# Nanobody changes against a DUF1840 protein

The target is a DUF1840 domain-containing protein from Burkholderiales.

Target sequence: MLYKFKSKATGDLIMLEPNGRRVLQLIGKSPDPTGIIQPAQMPAAIAALEAAVAQEEAEHKAAEQEAEAKGEKLPPKADTVSLRQRAVPFIDMLRRSEAAGHDVVWGV

Starting nanobody, numbered sequentially like the target: EVQLVESGGGLVQAGESLRLSCAASGSITEILMMGWYRQPPGKQREGVAAIFHGGLEMYAESVKGRFAISKANAKNTVYLQMNSLRPEDTAVYYCKVIDGDKTYWGQGTQVTVSS

Here is the predicted structure of the unmutated complex.
């Protein structure tokens, strides 16, 4: 199952369902199959996504520094896509849509 | 509260057309989206088409070119024109409306397409 996000300001953005569900939850939207983000909601949505990305990166960096101080090796994170990789295209869509005054919608 | 009344379902033969209607009434704030979902026998509910207050339309790939969504804003009514119907279009069709921050579902209307 996929999420397809549309805006008059950008091309379509397609995400696998788990990724789309995650970004919608982070911005306080229900992960319903259909929905809308209006331009007035976009600044808070962008801030929430950027904060979540910064938190994940800070946690990963802290874990690396702790492991290095103890002489330990962290296992590689194979098959894991970072939140930054998932969120950056959506943040870009929100920024462009806010600047143009257009909604972001999804649903079918 | 918003109430949704769906109509236009029925039994048709493959290749024929139907038009579904869904009228929203009650304490309407601002309708942001009107759309259609369907639940085929023994399957999960799936999206069919949506129309948003800004004019964007979305369609499932399986219905593109055959189905057309439209709305009559003065009547708070959404329509689904279903052309070239196939047996796999057989389902209960549900209207979905987003009004303000709230989501509403219709009771469903049966569409049956015989071969």
């Amino acid at each position: 199952m996929l999420y397809k996000f549309k805006s008059k300001a950008t091309g379509d953005l397609i995400m696998l369902e788990p990724n789309g569900r995650r970004v919608l939850q982070l911005i306080g939207k229900s992960p319903d199959p259909t929905g809308i983000i209006q331009p007035a909601q976009m600044p808070a949505a962008i801030a929430a996504l950027e904060a979540a990305v910064a938190q994940e990166e800070a946690e990963h960096k802290a874990a690396e520094q702790e492991a290095e101080a103890k002489g330990e090796k962290l296992p590689p994170k194979a098959d894991t896509v970072s939140l930054r990789q998932r969120a950056v295209p959506f943040i870009d869509m929100l920024r462009r849509s806010e600047a143009a005054g257009h909604d972001v919608v999804w649903g079918v | 509260e918003v109430q949704l009344v769906e109509s236009g379902g029925g039994l048709v033969q493959a290749g024929e057309s139907l038009r579904l209607s869904c009228a929203a009434s009650g304490s309407i704030t601002e309708i942001l989206m009107m759309g259609w979902y369907r639940q085929p026998p023994g399957k999960q509910r799936e999206g069919v088409a949506a129309i948003f207050h800004g004019g964007l339309e979305m369609y499932a790939e399986s219905v593109k070119g055959r189905f057309a969504i439209s709305k009559a804003n003065a009547k708070n009514t959404v329509y689904l024109q279903m052309n070239s119907l196939r047996p796999e279009d057989t389902a209960v069709y549900y209207c979905k409306v987003i009004d303000g921050d709230k989501t509403y579902w219709g009771q469903g209307t049966q569409v049956t397409v015989s071969s």

Every structure and binding outcome here is a computed prediction, not a measurement.

## Mutant 1

The nanobody's Leu32 (CDR1) rests against target Ile36 and Gln38, and its His53 (CDR2) hydrogen-bonds to target Asp103. What do L32H and H53R do together?

The pair comes out far behind the starting design, our reference, in the prediction. No reliable pose emerges, and neither change can be blamed individually.

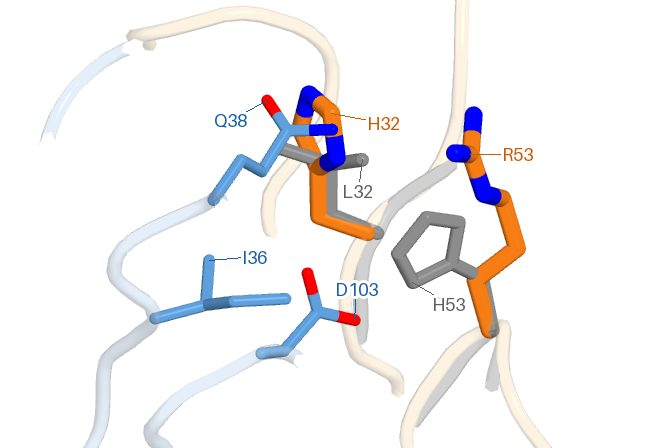
L32H and H53R overlaid on the reference near target Ile36, Gln38 and Asp103, with old side chains gray, new ones orange and target residues blue. Dashes in these pictures mark polar contacts in a single prediction; only those that persist from model to model count as bonds in the text.

## Mutant 2

Phe52 in CDR2 lies against target Thr34, Ile36 and Val105. How does F52W fare?

The modelled interface deteriorates sharply. With the pose uncertain, contacts cannot explain why.

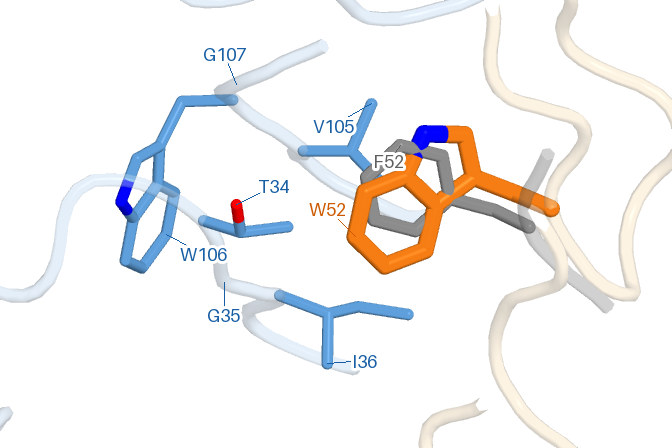
F52W beside target Thr34, Ile36, Val105 and Gly107.

## Mutant 3

Met58 in CDR2 spans target Lys4, Lys6, Trp106, Gly107 and Val108. What follows from M58G?

It is expected to hurt binding. Gly58 only grazes target Val108, and the nanobody's Leu56 loses target Lys6, so this patch probably needs a side chain to cover it.

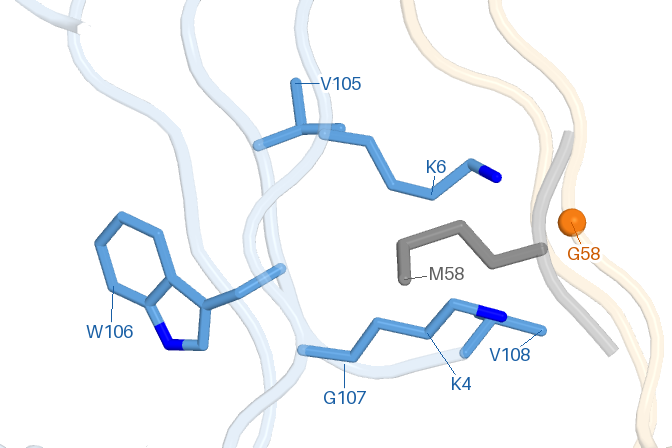
M58G beside target Lys4, Lys6 and Trp106.

## Mutant 4

Ile98 in CDR3 just brushes target Thr34 and Gly35. Does I98T matter?

It is predicted to destabilize the complex greatly, leaving no dependable pose. Such light contacts do not account for the loss.

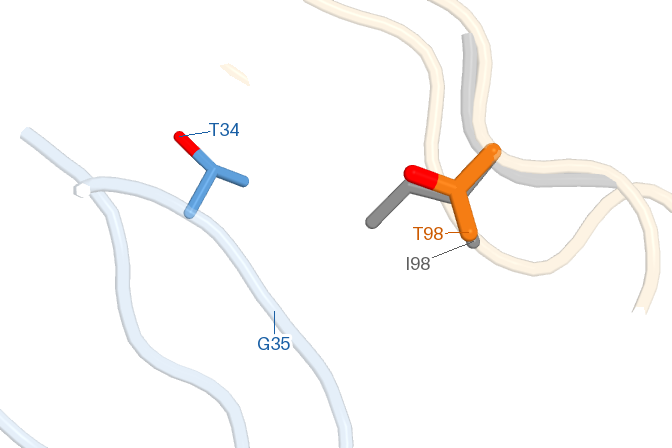
I98T overlaid on the reference near target Thr34 and Gly35.

## Mutant 5

Leu32 contacts target Ile36 and Gln38, while Gly54 in CDR2 hydrogen-bonds through its backbone to target Lys8. What about L32S with G54S?

The prediction puts this mutant far behind, without a convincing pose. Lost nonpolar contact or a strained loop could be responsible.

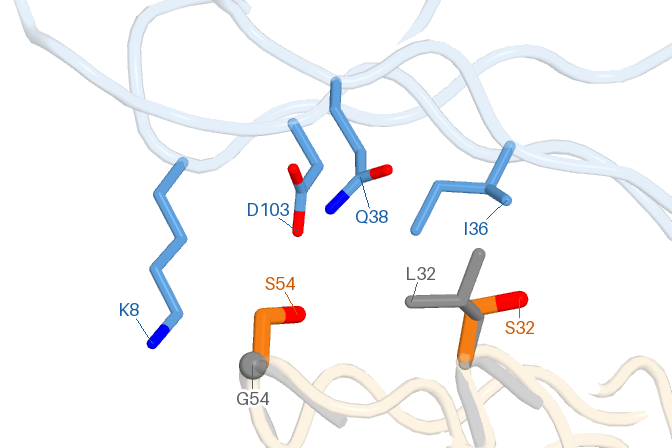
L32S and G54S overlaid on the reference near target Lys8, Ile36 and Gln38.

## Mutant 6

Lys96 in CDR3 leans on target Thr34. What does K96L do?

Modelled binding suffers badly, and the pose becomes unreliable. Leucine keeps a hydrocarbon chain, so the missing charged tip may be what matters.

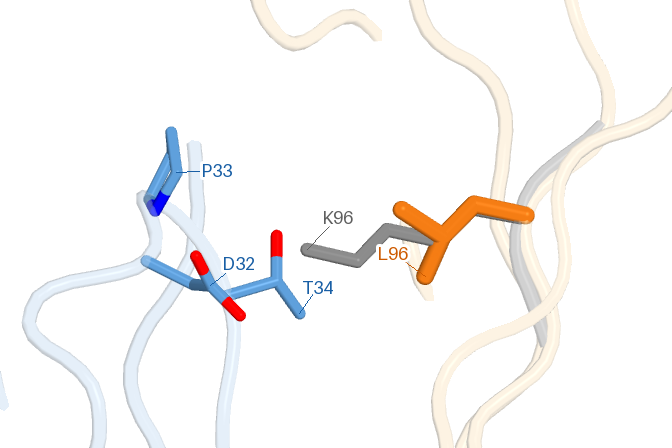
K96L overlaid on the reference near target Asp32, Pro33 and Thr34.

## Mutant 7

Phe52 and Lys96 both touch target Thr34, and Phe52 also meets target Ile36 and Val105. How do F52Y and K96Y fare together?

The modelled interface deteriorates severely, with no trustworthy pose. Losing the lysine again may contribute, but the two effects cannot be separated.

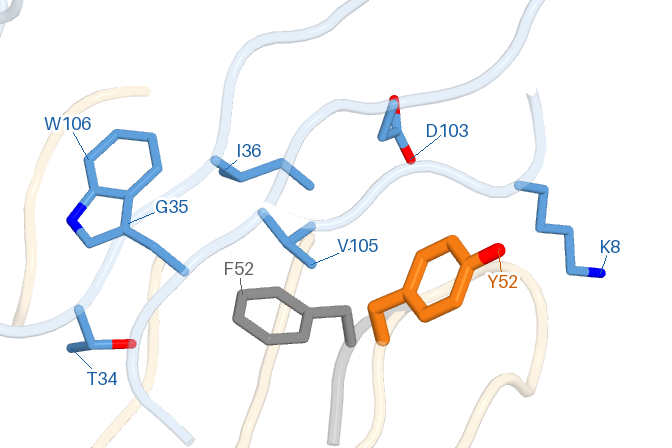
F52Y beside target Thr34, Ile36 and Val105.

## Mutant 8

Met58 covers target Lys4, Lys6 and Trp106 through Val108. What happens with M58W?

It falls far behind in the prediction and finds no clear pose. The double ring may be too bulky for this site.

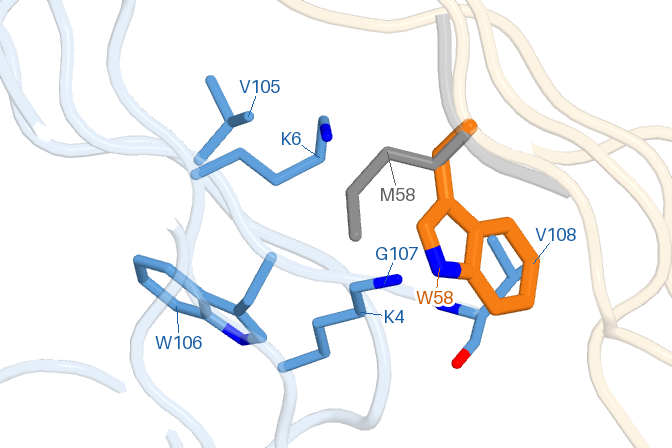
M58W overlaid on the reference near target Lys6, Trp106 and Val108.

## Mutant 9

Phe52 meets target Thr34, Ile36 and Val105, and the Gly54 backbone bonds to target Lys8. What comes of F52Y plus G54L?

Strong destabilization is predicted, with the pose unresolved. Each position has appeared in another unfavorable pair, so either could be the cause.

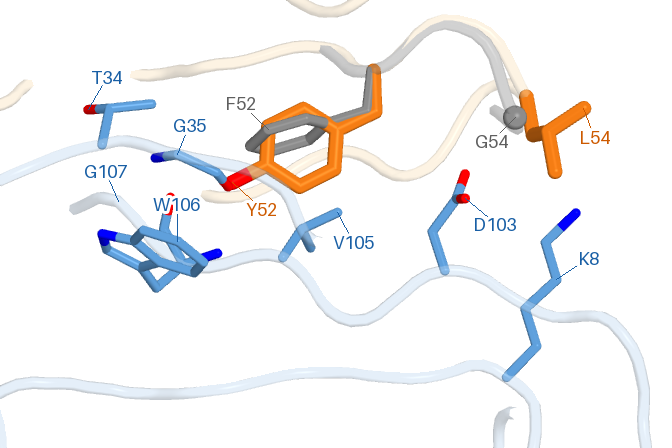
F52Y and G54L overlaid on the reference near target Lys8, Thr34 and Val105.

## Mutant 10

Met33 in CDR1 presses on target Thr34. How does M33N compare?

It is expected to hurt considerably, and no firm pose results. A short polar amide may be a poor substitute for methionine's flexible, nonpolar chain.

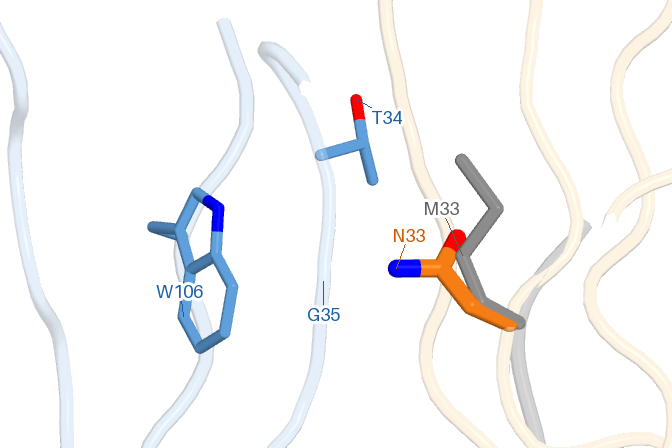
M33N overlaid on the reference near target Thr34, Gly35 and Trp106.

## Mutant 11

Leu56 in CDR2 lies across target Lys6, Ser7, Lys8 and Val105. What is the effect of L56D?

The complex is predicted to be much less stable, its pose uncertain. Despite the nearby lysines, a short, charged side chain may sit badly against target Val105.

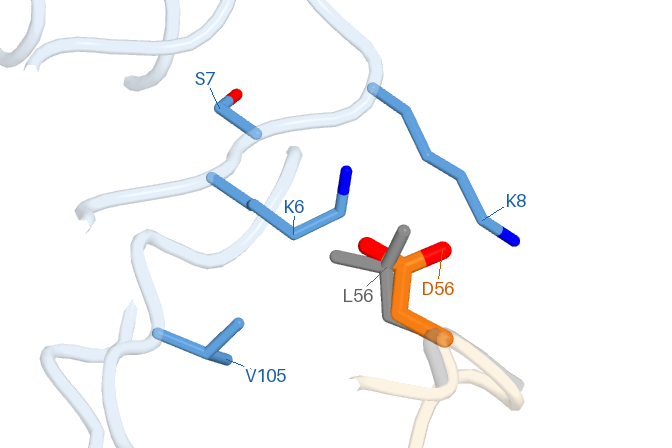
L56D overlaid on the reference near target Lys6, Lys8 and Val105.

## Mutant 12

His53 touches and hydrogen-bonds to target Asp103. What does H53R do alone?

It comes out ahead in the prediction and becomes the reference. Arg53 forms a salt bridge with target Asp103 and hydrogen-bonds to target Gln38, so length and positive charge probably both help. The nanobody's Tyr37 and Ala50 gain target Val108, while Phe52 loses target Ile36. This result points to L32H as the problem in mutant 1.

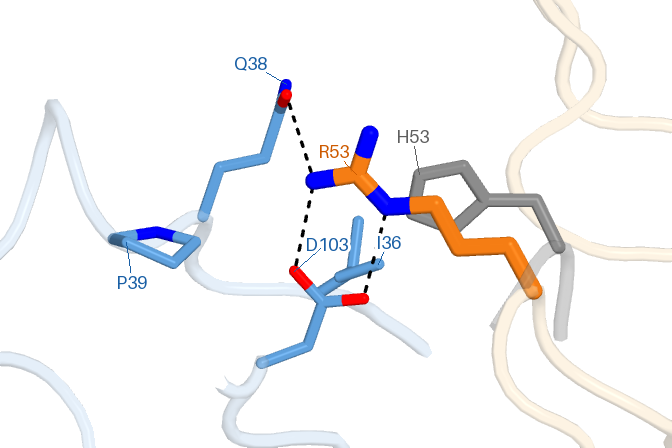
H53R beside target Gln38 and Asp103.

## Mutant 13

Leu56 contacts target Lys6 through Lys8 and Val105, while Met58 now meets target Lys6 and Val105 through Gly107. What do L56P and M58Q bring?

The modelled interface deteriorates greatly, with no credible pose. Proline may distort the backbone, or glutamine may suit position 58 poorly.

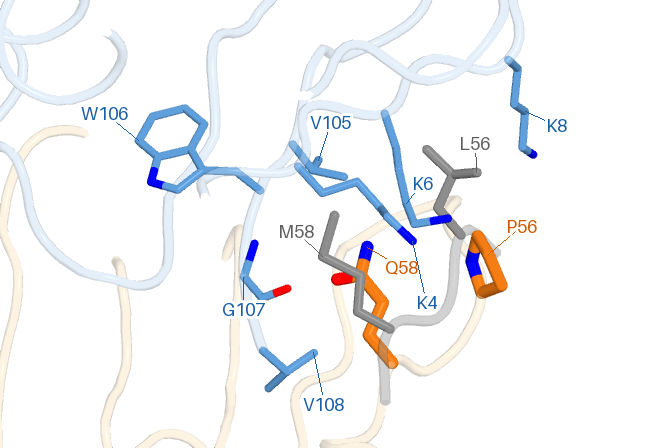
L56P and M58Q beside target Lys6, Lys8, Val105 and Trp106.

## Mutant 14

Gly55 in CDR2 makes only glancing contact with target Lys8. How does G55I fare?

The mutant trails far behind in the prediction and has no settled pose. The loop may need a backbone shape that glycine adopts easily and branched isoleucine resists.

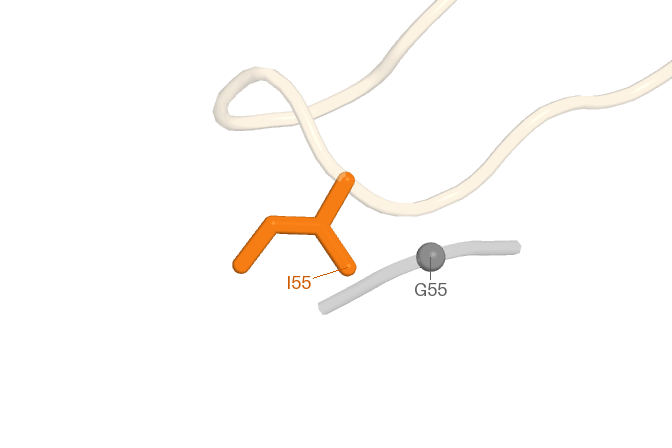
A close-up of G55I, with no target residue near enough to draw.

## Mutant 15

Met58 rests on target Lys6, Val105, Trp106 and Gly107. What follows from M58F?

It is predicted to stabilize the complex and is carried forward. Phe58 touches the same residues, and its flat, rigid ring may fit them more snugly. The nanobody's Glu57 gains a backbone hydrogen bond to target Lys6, and Phe52 picks up target Gly35 and Ile36, although Tyr37 and Ala50 release target Val108.

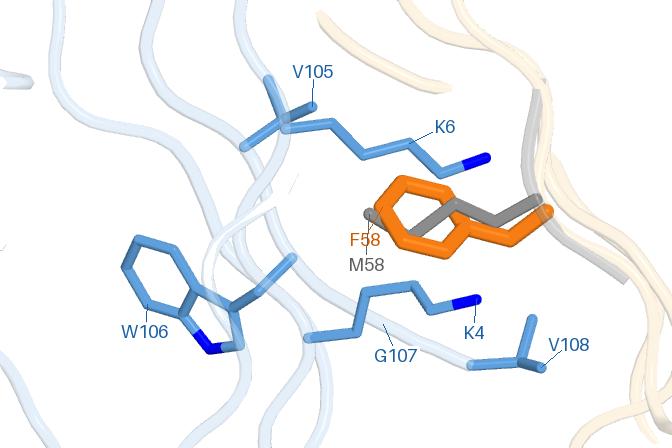
M58F beside target Lys6, Val105, Trp106 and Gly107.

## Mutant 16

Phe52 now contacts target Thr34, Gly35, Ile36 and Val105. What does F52W do alongside Arg53 and Phe58?

The prediction is about level, so the reference stays. Trp52 keeps those contacts and hydrogen-bonds to the backbone of target Gly107, while Tyr37 and Ala50 regain target Val108. Losses may offset this: Leu32 leaves target Gln38, and Met33 and Tyr37 lose interactions with target Thr34. The contrast with mutant 2 suggests that tryptophan's effect depends on its neighbors.

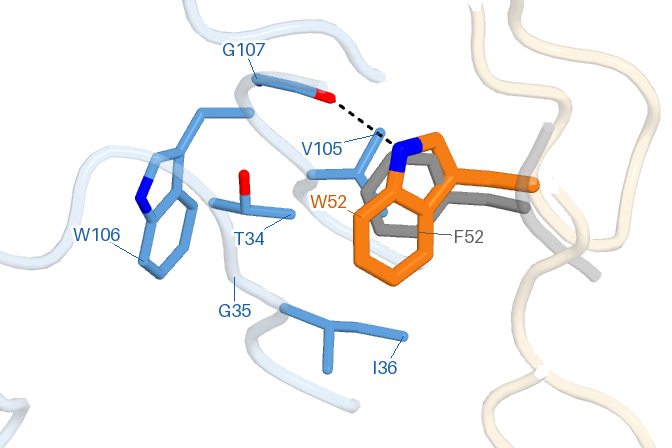
F52W beside target Thr34, Ile36, Val105 and Gly107.

## Mutant 17

Arg53 engages target Gln38 and Asp103. What happens with R53H?

The change is expected to hurt binding. His53 hydrogen-bonds to target Asp103 but lacks the salt bridge and the bond to target Gln38, supporting the case for arginine's reach and charge.

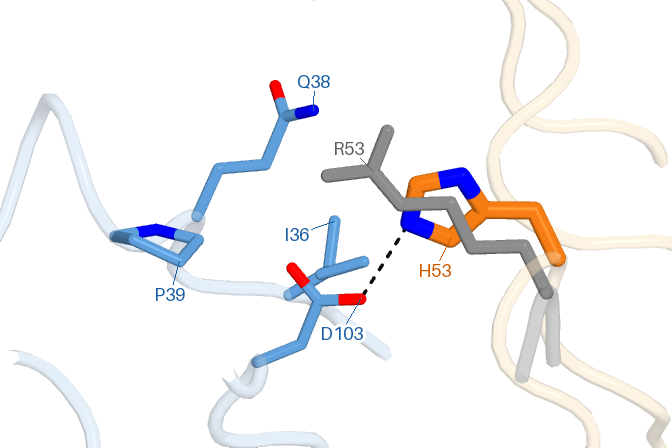
R53H beside target Gln38 and Asp103.

## Mutant 18

The Gly54 backbone bonds to target Lys8, and Tyr59 in CDR2 skims target Val108. How do G54V and Y59Q fare together?

The modelled interface deteriorates markedly, and the pose shifts. Val54 touches target Lys8 without the hydrogen bond, Gln59 makes no lasting contact, and Leu56 loses target Ser7. Replacing glycine may disturb the loop, though neither change is isolated.

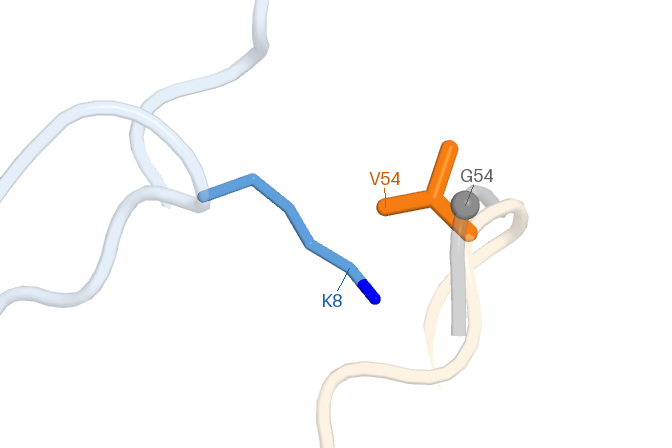
G54V beside target Lys8.

## Mutant 19

Phe52 meets target Thr34 through Ile36 and Val105, and Leu56 meets target Lys6 through Lys8 and Val105. What comes of F52W with L56Q?

The pair comes out ahead in the prediction and becomes the reference. Trp52 again bonds to the backbone of target Gly107, with the same surrounding gains and losses as in mutant 16, while Gln56 keeps only target Lys6 and Val105. Since F52W alone was level, L56Q appears to make the difference, at least alongside Trp52. The contacts do not show why, though a neutral amide may suit a site bordered by lysines.

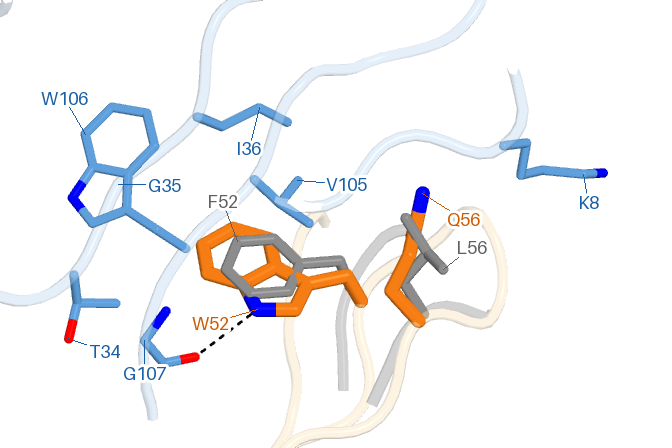
F52W and L56Q beside target Lys8, Ile36, Val105 and Gly107.

## What the target wants from a binder

The best design is mutant 19, carrying F52W, H53R, L56Q and M58F. It comes out far ahead of the start in the prediction, with a confidently modelled interface.

Final sequence: EVQLVESGGGLVQAGESLRLSCAASGSITEILMMGWYRQPPGKQREGVAAIWRGGQEFYAESVKGRFAISKANAKNTVYLQMNSLRPEDTAVYYCKVIDGDKTYWGQGTQVTVSS

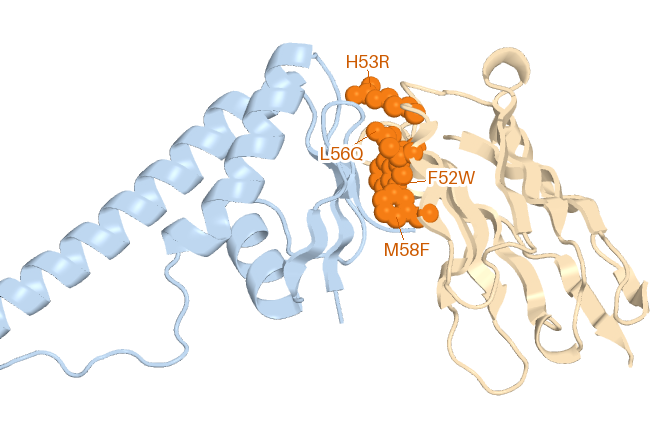
The whole final complex, with the target pale blue, the nanobody pale orange and side chains that differ from the start as orange spheres.

The predictions favor an interface carried mainly by CDR2. Position 53 does best with arginine, which reaches both target Asp103 and Gln38. Position 58 favors phenylalanine against target Lys6 and Val105 through Gly107. Position 52 takes a large aromatic side chain over target Thr34 through Ile36 and Val105, with tryptophan tolerated once Arg53 and Phe58 are present. Alongside it, position 56 favors neutral glutamine.

Around this core, the nanobody's Leu32 contacts target Ile36. Its Met33, Tyr37 and Ala50 gather around target Val108, whose backbone hydrogen-bonds to Tyr37 and Lys96.

The predictions argue against glycine or tryptophan at 58, aspartate at 56, isoleucine at 55, asparagine at 33, leucine at 96 and threonine at 98. They also favor keeping Leu32 and Gly54, although those were changed only in pairs.